# Side-chain replacements in a minibinder against a Methanocella protein

The target is a putative gamma-glutamylcyclotransferase from Methanocella.

Target sequence: MSGISSDVFNVFVYGTLMDRARLNSLIKRIPEMHPAKVSGYRQFYDESVGYQNAERDEGSSIRGVLLSGITAQELRTLDHYEGIGEGLYRRVKVRAFTLDKKSWAEAFMYVKN

Starting binder sequence: QEYLSEEEIKEFVREIKEQFREQTDPAIERAAKEGNEEAREGAIRAQKNYLENMESFEESALDFLERLARGELTPEELASVNN

A model of the two together, with the target as the first chain:
Amino acid sequence: MSGISSDVFNVFVYGTLMDRARLNSLIKRIPEMHPAKVSGYRQFYDESVGYQNAERDEGSSIRGVLLSGITAQELRTLDHYEGIGEGLYRRVKVRAFTLDKKSWAEAFMYVKN
Amino acid sequence: QEYLSEEEIKEFVREIKEQFREQTDPAIERAAKEGNEEAREGAIRAQKNYLENMESFEESALDFLERLARGELTPEELASVNN
């Protein structure tokens, strides 16, 4: 059982946040990264924002990276980068399967509003 | 605990890159047909940046695998492996 101030989170990313240099510039470290898959969604290039996006699509999956051990402060930084405050993206909860650890993890994923 | 092999990592990255090209090539083509140069250049830049990000991810994943095999993981990485 975790407390709010001590909680760490998993974030599944499939776009620009997969870039180590970008992660380091945003949160000042390179977090633990695991190749992973999320089922029930499809990835697409969204011309309206010029970035990758995701939408629910049974029978589809997204290949990407699970970022583990993300702190609440780091999560807020990533939210800002994804434009949560401007309503551009929202966080959804997903189950990601880590391909290297062969295990499931709950994670946040950013999808376009 | 099992990890992706070098071959599996390369295939994972190859599949991601292929899927992204399948999504962005039509957008580039559509923008060209519509005479929308800004959209065309944006889609080309997005594709290039994404493919470069995947190559960087691949390099790091292969480096991790090599260091794991040589017993050279950092204490932080060792903690995550034994978790």
């Amino acid at each position: 059982m975790s407390g709010i101030s001590s909680d760490v989170f998993n974030v599944f990313v499939y776009g620009t946040l997969m870039d180590r240099a970008r992660l380091n510039s945003l949160i000042k470290r390179i977090p633990e990264m695991h190749p992973a898959k999320v089922s029930g969604y499809r990835q697409f290039y969204d011309e309206s924002v010029g970035y990758q996006n995701a939408e629910r699509d049974e029978g589809s999956s997204i290949r990407g990276v699970l970022l583990s051990g993300i702190t609440a402060q780091e999560l807020r930084t990533l939210d800002h980068y994804e434009g949560i405050g401007e309503g551009l993206y929202r966080r959804v909860k997903v189950r990601a399967f880590t391909l290297d650890k062969k295990s499931w993890a709950e994670a946040f994923m950013y999808v376009k509003n | 605990q099992e990890y992706l092999s070098e071959e599996e990592i390369k295939e994972f990255v190859r599949e991601i890159k292929e899927q992204f090209r399948e999504q962005t090539d039509p957008a580039i083509e559509r923008a060209a047909k519509e005479g929308n140069e800004e959209a065309r250049e944006g889609a080309i830049r997005a594709q290039k940046n994404y493919l470069e990000n995947m190559e960087s991810f691949e390099e790091s994943a292969l480096d991790f695998l090599e260091r794991l095999a040589r017993g050279e993981l950092t204490p932080e990485e060792l903690a995550s492996v034994n978790n």

All structures and outcomes here are predicted by computation, and none has been measured in a laboratory.

## 1. E2Y

What happens when tyrosine replaces glutamate in the binder's opening loop?

Prediction: E2Y scores about level with the starting design, which remains the incumbent, the best design so far. The glutamate only grazes target D100, K101 and K102, and the tyrosine likewise skims D100 and K101. Neither seems engaged enough to matter.

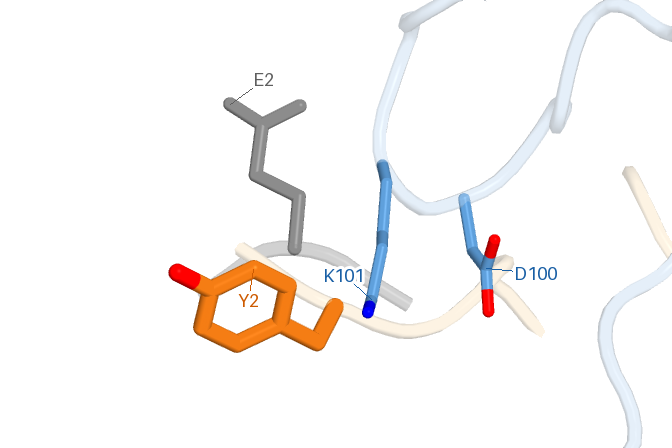
E2Y beside target D100 and K101, with the old side chain gray, the new one orange and target residues blue. Each close-up shows one of several predicted models, with close polar atoms joined by dashes; the text counts only contacts that most of the models share.

## 2. F12Q and F57Y

How does the binder fare with F12Q in helix 1 and F57Y in helix 2?

Prediction: This variant scores far below the incumbent. Binder F12 rests against target P35, R63, G64 and L99, and binder F57 against target P35 and V65. Both replacements add polarity to largely nonpolar contacts, a plausible cost, but the variant cannot be placed reliably and their effects cannot be separated here.

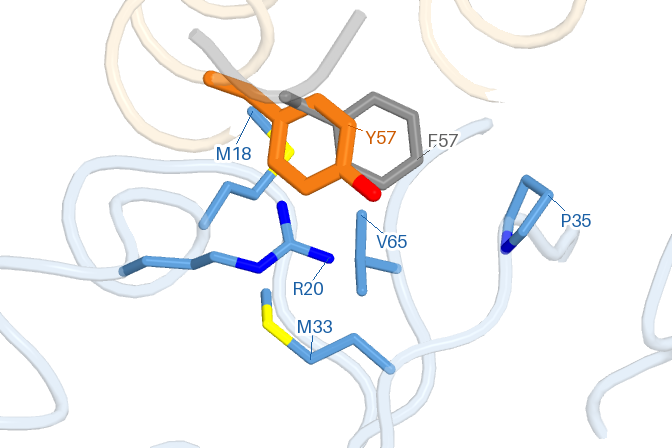
F57Y with target M18, R20, M33, P35 and V65.

## 3. F57M

What does methionine do at binder position 57?

Prediction: F57M scores below the incumbent. Its placement on the target is uncertain. Methionine is hydrophobic but flexible, and may cover target P35 and V65 less well than a flat, rigid ring.

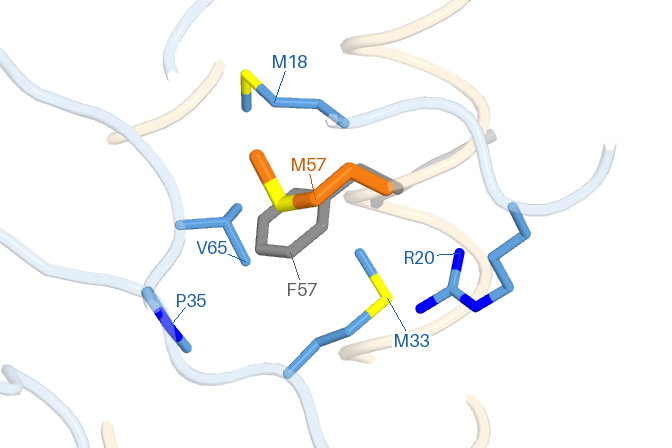
F57M overlaid on the incumbent's pose, near target M18, M33, P35 and V65.

## 4. F12V

How does valine compare with phenylalanine at binder position 12?

Prediction: The F12V variant scores far below the incumbent. No dependable arrangement of the complex emerges. Valine is nonpolar but probably too short to span target P35, R63, G64 and L99, suggesting that hydrophobicity alone is insufficient.

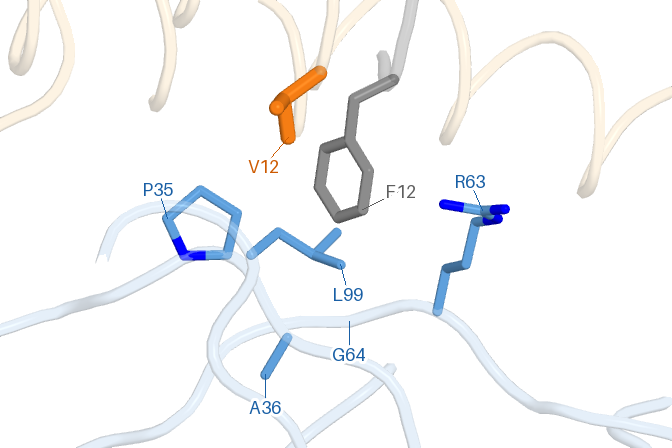
F12V with target P35, A36, R63, G64 and L99.

## 5. F57Q

What follows from putting glutamine at binder position 57?

Prediction: With F57Q, the design scores far below the incumbent. The new contacts cannot be read with confidence. Glutamine resembles methionine in size, so its larger loss suggests that the patch around target P35 and V65 prefers a nonpolar partner.

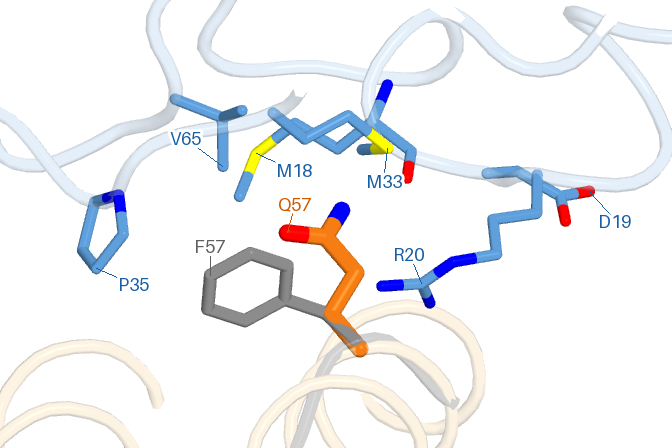
F57Q overlaid on the incumbent's pose, near target M18, M33, P35 and V65.

## 6. S60W

What happens when a serine in binder helix 2 becomes tryptophan?

Prediction: S60W scores about the same as the incumbent and is not kept. Serine brushes target R20, whereas tryptophan lies against it. Elsewhere, binder I16 meets target M18, and binder Q19 and Q23 gain hydrogen bonds to target Q43 and Q52, respectively. Binder Y50 loses its bond to Q43, perhaps offsetting these gains.

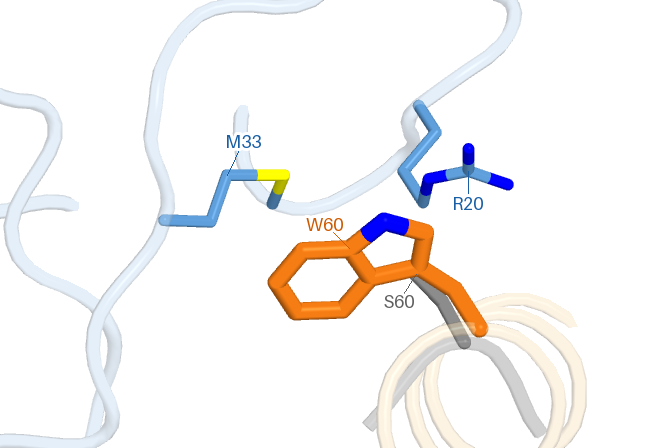
S60W beside target R20 and M33.

## 7. A46S

How does the design respond to serine in place of alanine in binder helix 2?

Prediction: A46S scores on a par with the incumbent, so alanine stays. Serine keeps the contact with target Y45 and adds a hydrogen bond to target Q52. Other contacts rearrange, with binder T24 leaving Y45 and binder Y50 moving its packing from Q52 to target Q43, so the result may be an even trade.

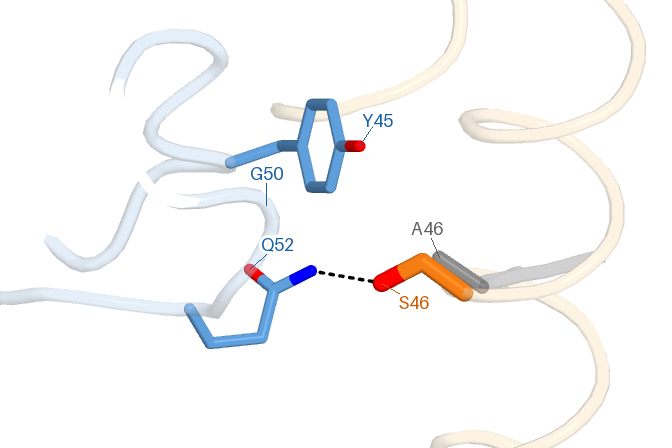
A46S with target Y45, G50 and Q52.

## 8. Q19D

What is the effect of exchanging glutamine for aspartate in binder helix 1?

Prediction: Q19D scores above the incumbent and takes its place. Glutamine makes only glancing contact with target S61 and R63, while aspartate forms a salt bridge with R63. A negative charge beside this arginine apparently outweighs the loss of binder Q23's hydrogen bond to the backbone of target Q43.

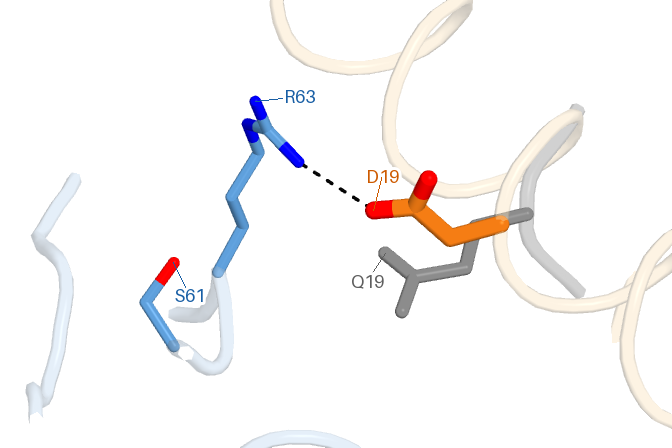
Q19D beside target S61 and R63.

## 9. E77M

What happens when methionine replaces glutamate in binder helix 3?

Prediction: This variant scores far below the incumbent, which now carries Q19D. Neither side chain has a lasting contact with the target, so the contacts do not explain the loss.

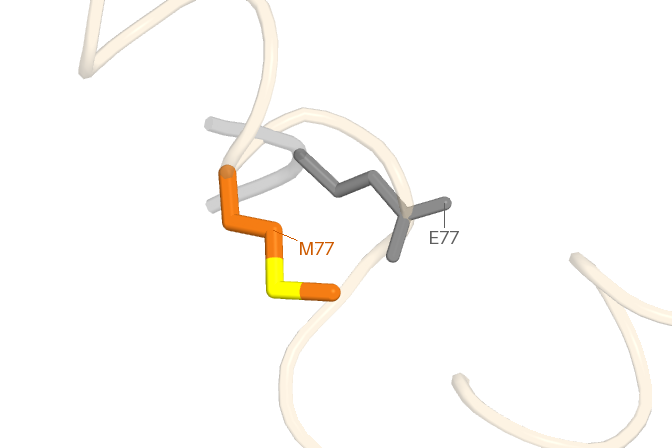
E77M, with no target residue near enough to draw.

## 10. R30S and E76R

How do R30S in binder helix 1 and E76R in helix 3 fare together?

Prediction: The pair scores below the incumbent. Binder R30 forms a salt bridge with target E47 that short, neutral serine cannot maintain. Position 76 stays peripheral, grazing target N24 before and N24 and K28 afterward. Some packing on target F44, Y45 and L99 also disappears, though contacts with target Q43 are gained. The missing salt bridge is a plausible cause, but neither replacement is tested alone.

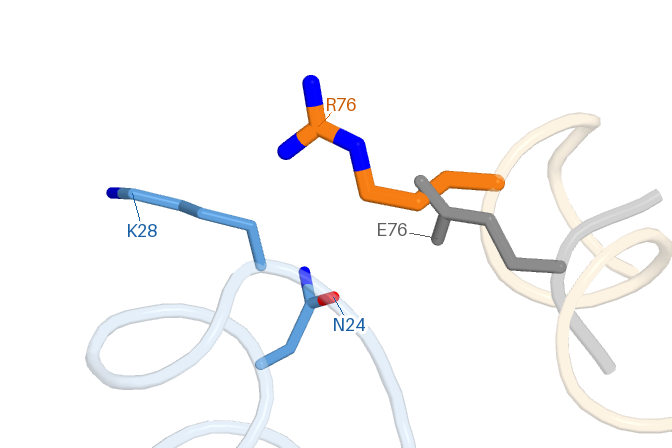
E76R near target N24 and K28.

## 11. F57P

What does proline do at position 57 of binder helix 2?

Prediction: F57P scores far below the incumbent. The phenylalanine now lies against target M18 and V65, whereas proline makes no persistent contact. The binder shifts, its Y50 losing hydrogen bonds to target Y14 and Q43 and its M54 leaving target M18. Proline lacks a backbone NH, so it may disturb the helix as well as vacate the patch.

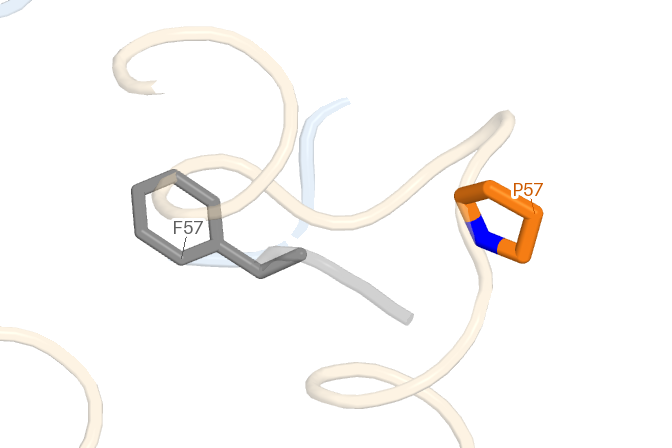
F57P, with the old binder overlaid on the new pose and no target residue within drawing range.

## 12. Q23I

How does isoleucine compare with glutamine at position 23 of binder helix 1?

Prediction: Q23I scores roughly even with the incumbent and is not adopted. Glutamine leans on target F44, and isoleucine extends that contact to Q43 and Y45. Among other rearrangements, binder F12 leaves target R63 and binder Y50 loses its hydrogen bond to target Q43, which may cancel the benefit of broader packing.

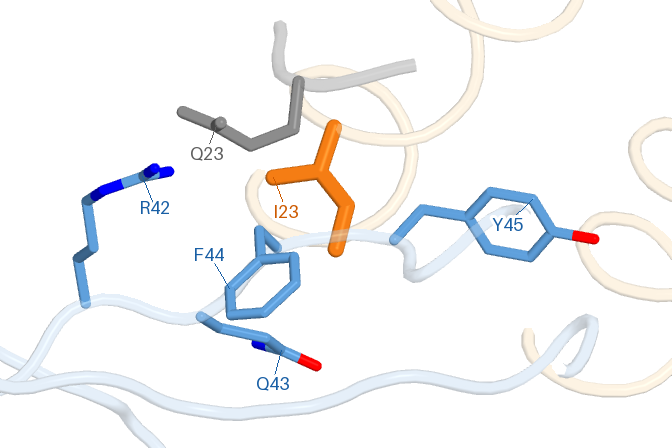
Q23I with target R42, Q43, F44 and Y45.

## 13. F12V

What does F12V do in a binder that carries Q19D?

Prediction: Again the variant scores far below the incumbent. Valine retains target L99 but loses P35, R63 and G64. The binder moves, breaking the salt bridge from its E15 to target R63 and pulling its L4 off target P35. The ring therefore seems to hold neighboring contacts in place too.

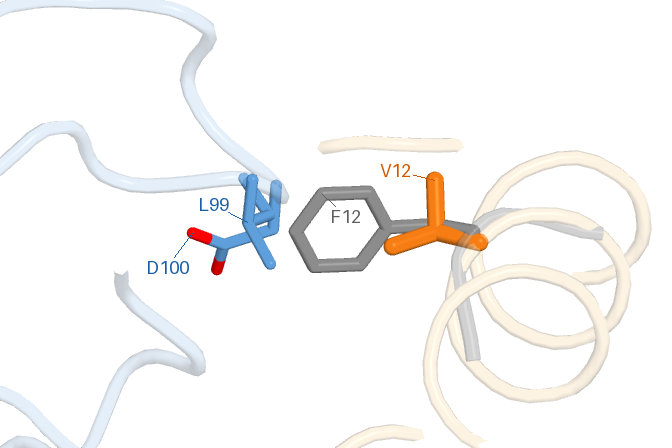
F12V near target L99 and D100, with the old binder overlaid on the new pose.

## 14. A27N

What happens when an alanine in binder helix 1 becomes asparagine?

Prediction: A27N scores below the incumbent. Alanine sits against target Y45, while asparagine only skims F44 and Y45. Binder Q23 and T24 also lose their packing on those residues, despite new hydrogen bonds elsewhere. A small methyl group probably fits this aromatic surface better than a larger, polar amide.

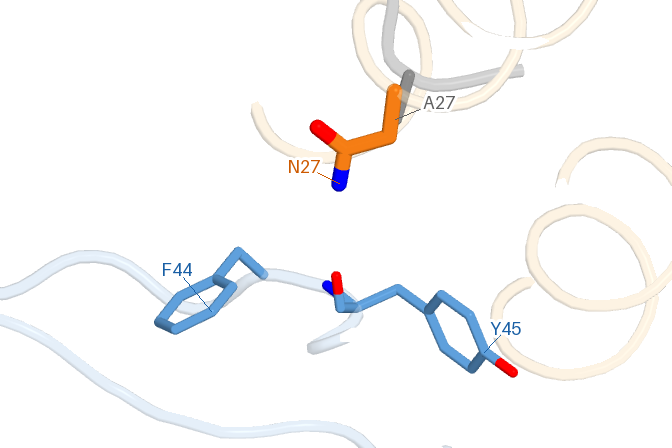
A27N beside target F44 and Y45.

## 15. A61S

What is the effect of serine in place of alanine at position 61 of binder helix 2?

Prediction: The A61S variant scores above the incumbent and succeeds it. Alanine has no consistent target contact, but serine forms a hydrogen bond with target R20. The hydroxyl likely helps by giving the arginine a partner while adding little bulk.

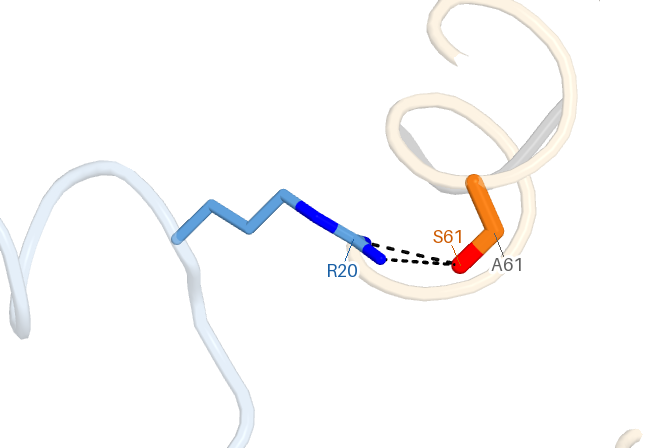
A61S beside target R20.

## 16. F12S

How does the design respond to serine at binder position 12?

Prediction: With F12S, it scores far below the incumbent, which now carries Q19D and A61S. The modelled complex is too uncertain to interpret. As with valine, the likely problem is the loss of a large ring across target P35, R63, G64 and L99.

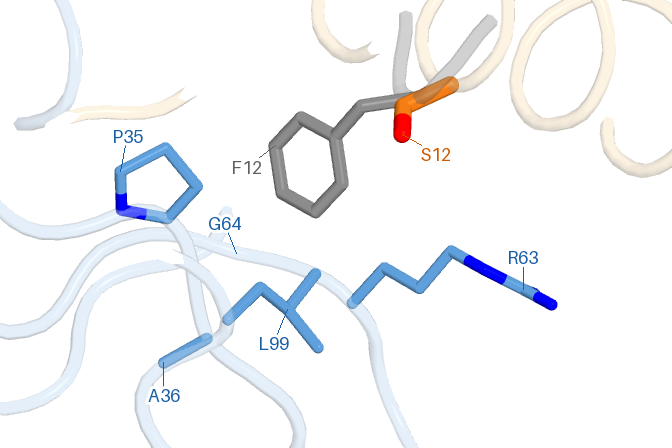
F12S overlaid on the incumbent's pose, near target P35, R63, G64 and L99.

## 17. S56R and V81A

How do S56R in binder helix 2 and V81A in helix 3 fare together?

Prediction: Together they score above the incumbent, and both are kept. Serine scarcely reaches target D19, whereas the long, positive arginine forms a salt bridge with it. Neither residue at binder position 81 engages the target steadily. The salt bridge is a plausible explanation, but no variant separates the two replacements.

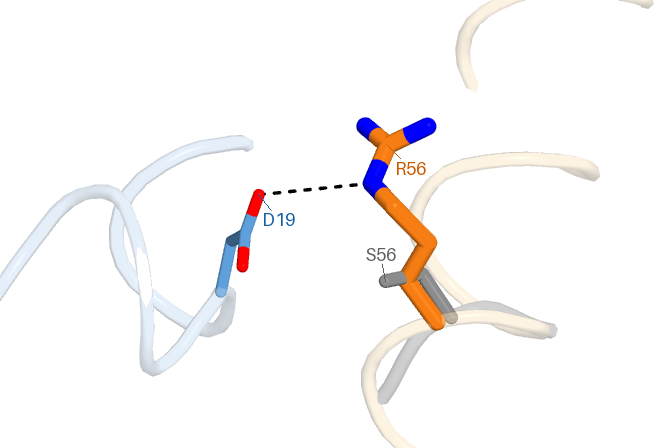
S56R beside target D19.

## 18. L4Y

What happens when tyrosine replaces leucine in the binder's opening loop?

Prediction: L4Y scores far below the incumbent. Leucine nestles against target P35, L99 and D100. Tyrosine keeps P35 and gains a hydrogen bond to target R20 but gives up L99 and D100, and binder F57 loses contact with target M33. The new bond apparently cannot make up for the fit of the smaller, branched side chain.

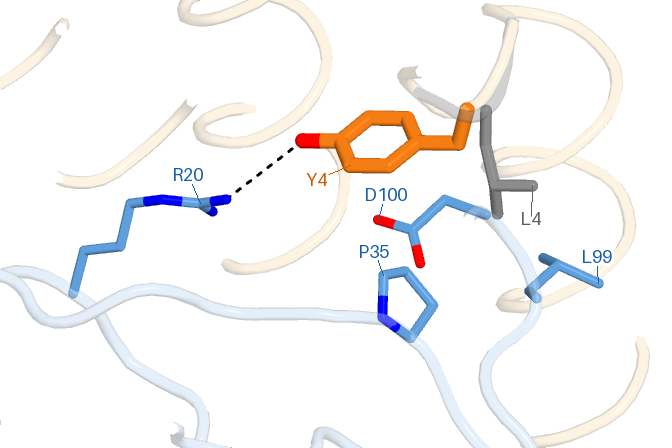
L4Y with target R20, P35, L99 and D100.

## The resulting design

The best design is variant 17, carrying Q19D, S56R, A61S and V81A. It scores far above the starting design, and its interface is predicted with confidence.

Final binder sequence: QEYLSEEEIKEFVREIKEDFREQTDPAIERAAKEGNEEAREGAIRAQKNYLENMERFEESSLDFLERLARGELTPEELASANN

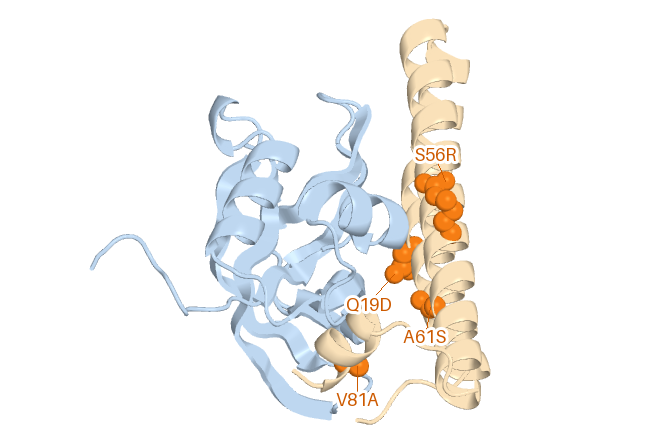
The whole final complex, with the target pale blue, the binder pale orange and side chains that differ from the start as orange spheres.

## What this target wants from a binder

The predictions favor a nonpolar core of binder L4 and F12 around target P35 and L99, and binder F57 against target M18, M33 and V65. No replacement tried matches leucine or phenylalanine at these positions. Against target Y45, alanine is preferred to asparagine at binder position 27. Binder Y50 adds hydrogen bonds to target Q43 and the Y14 backbone, though its importance is untested.

Around that core, the predictions favor complementary polar groups: acidic binder E15 and D19 facing target R63, and a small hydroxyl at binder position 61 facing target R20. Binder R30 and R56 pair with target E47 and D19, respectively, although the evidence for both comes from double replacements.

The predictions argue against shrinking either phenylalanine or making it polar, against proline at binder position 57, and against tyrosine at position 4. They also disfavor E77M, for no visible reason. Binder positions 23, 46 and 60 tolerate the replacements tried, but the added contacts there bring no clear predicted gain.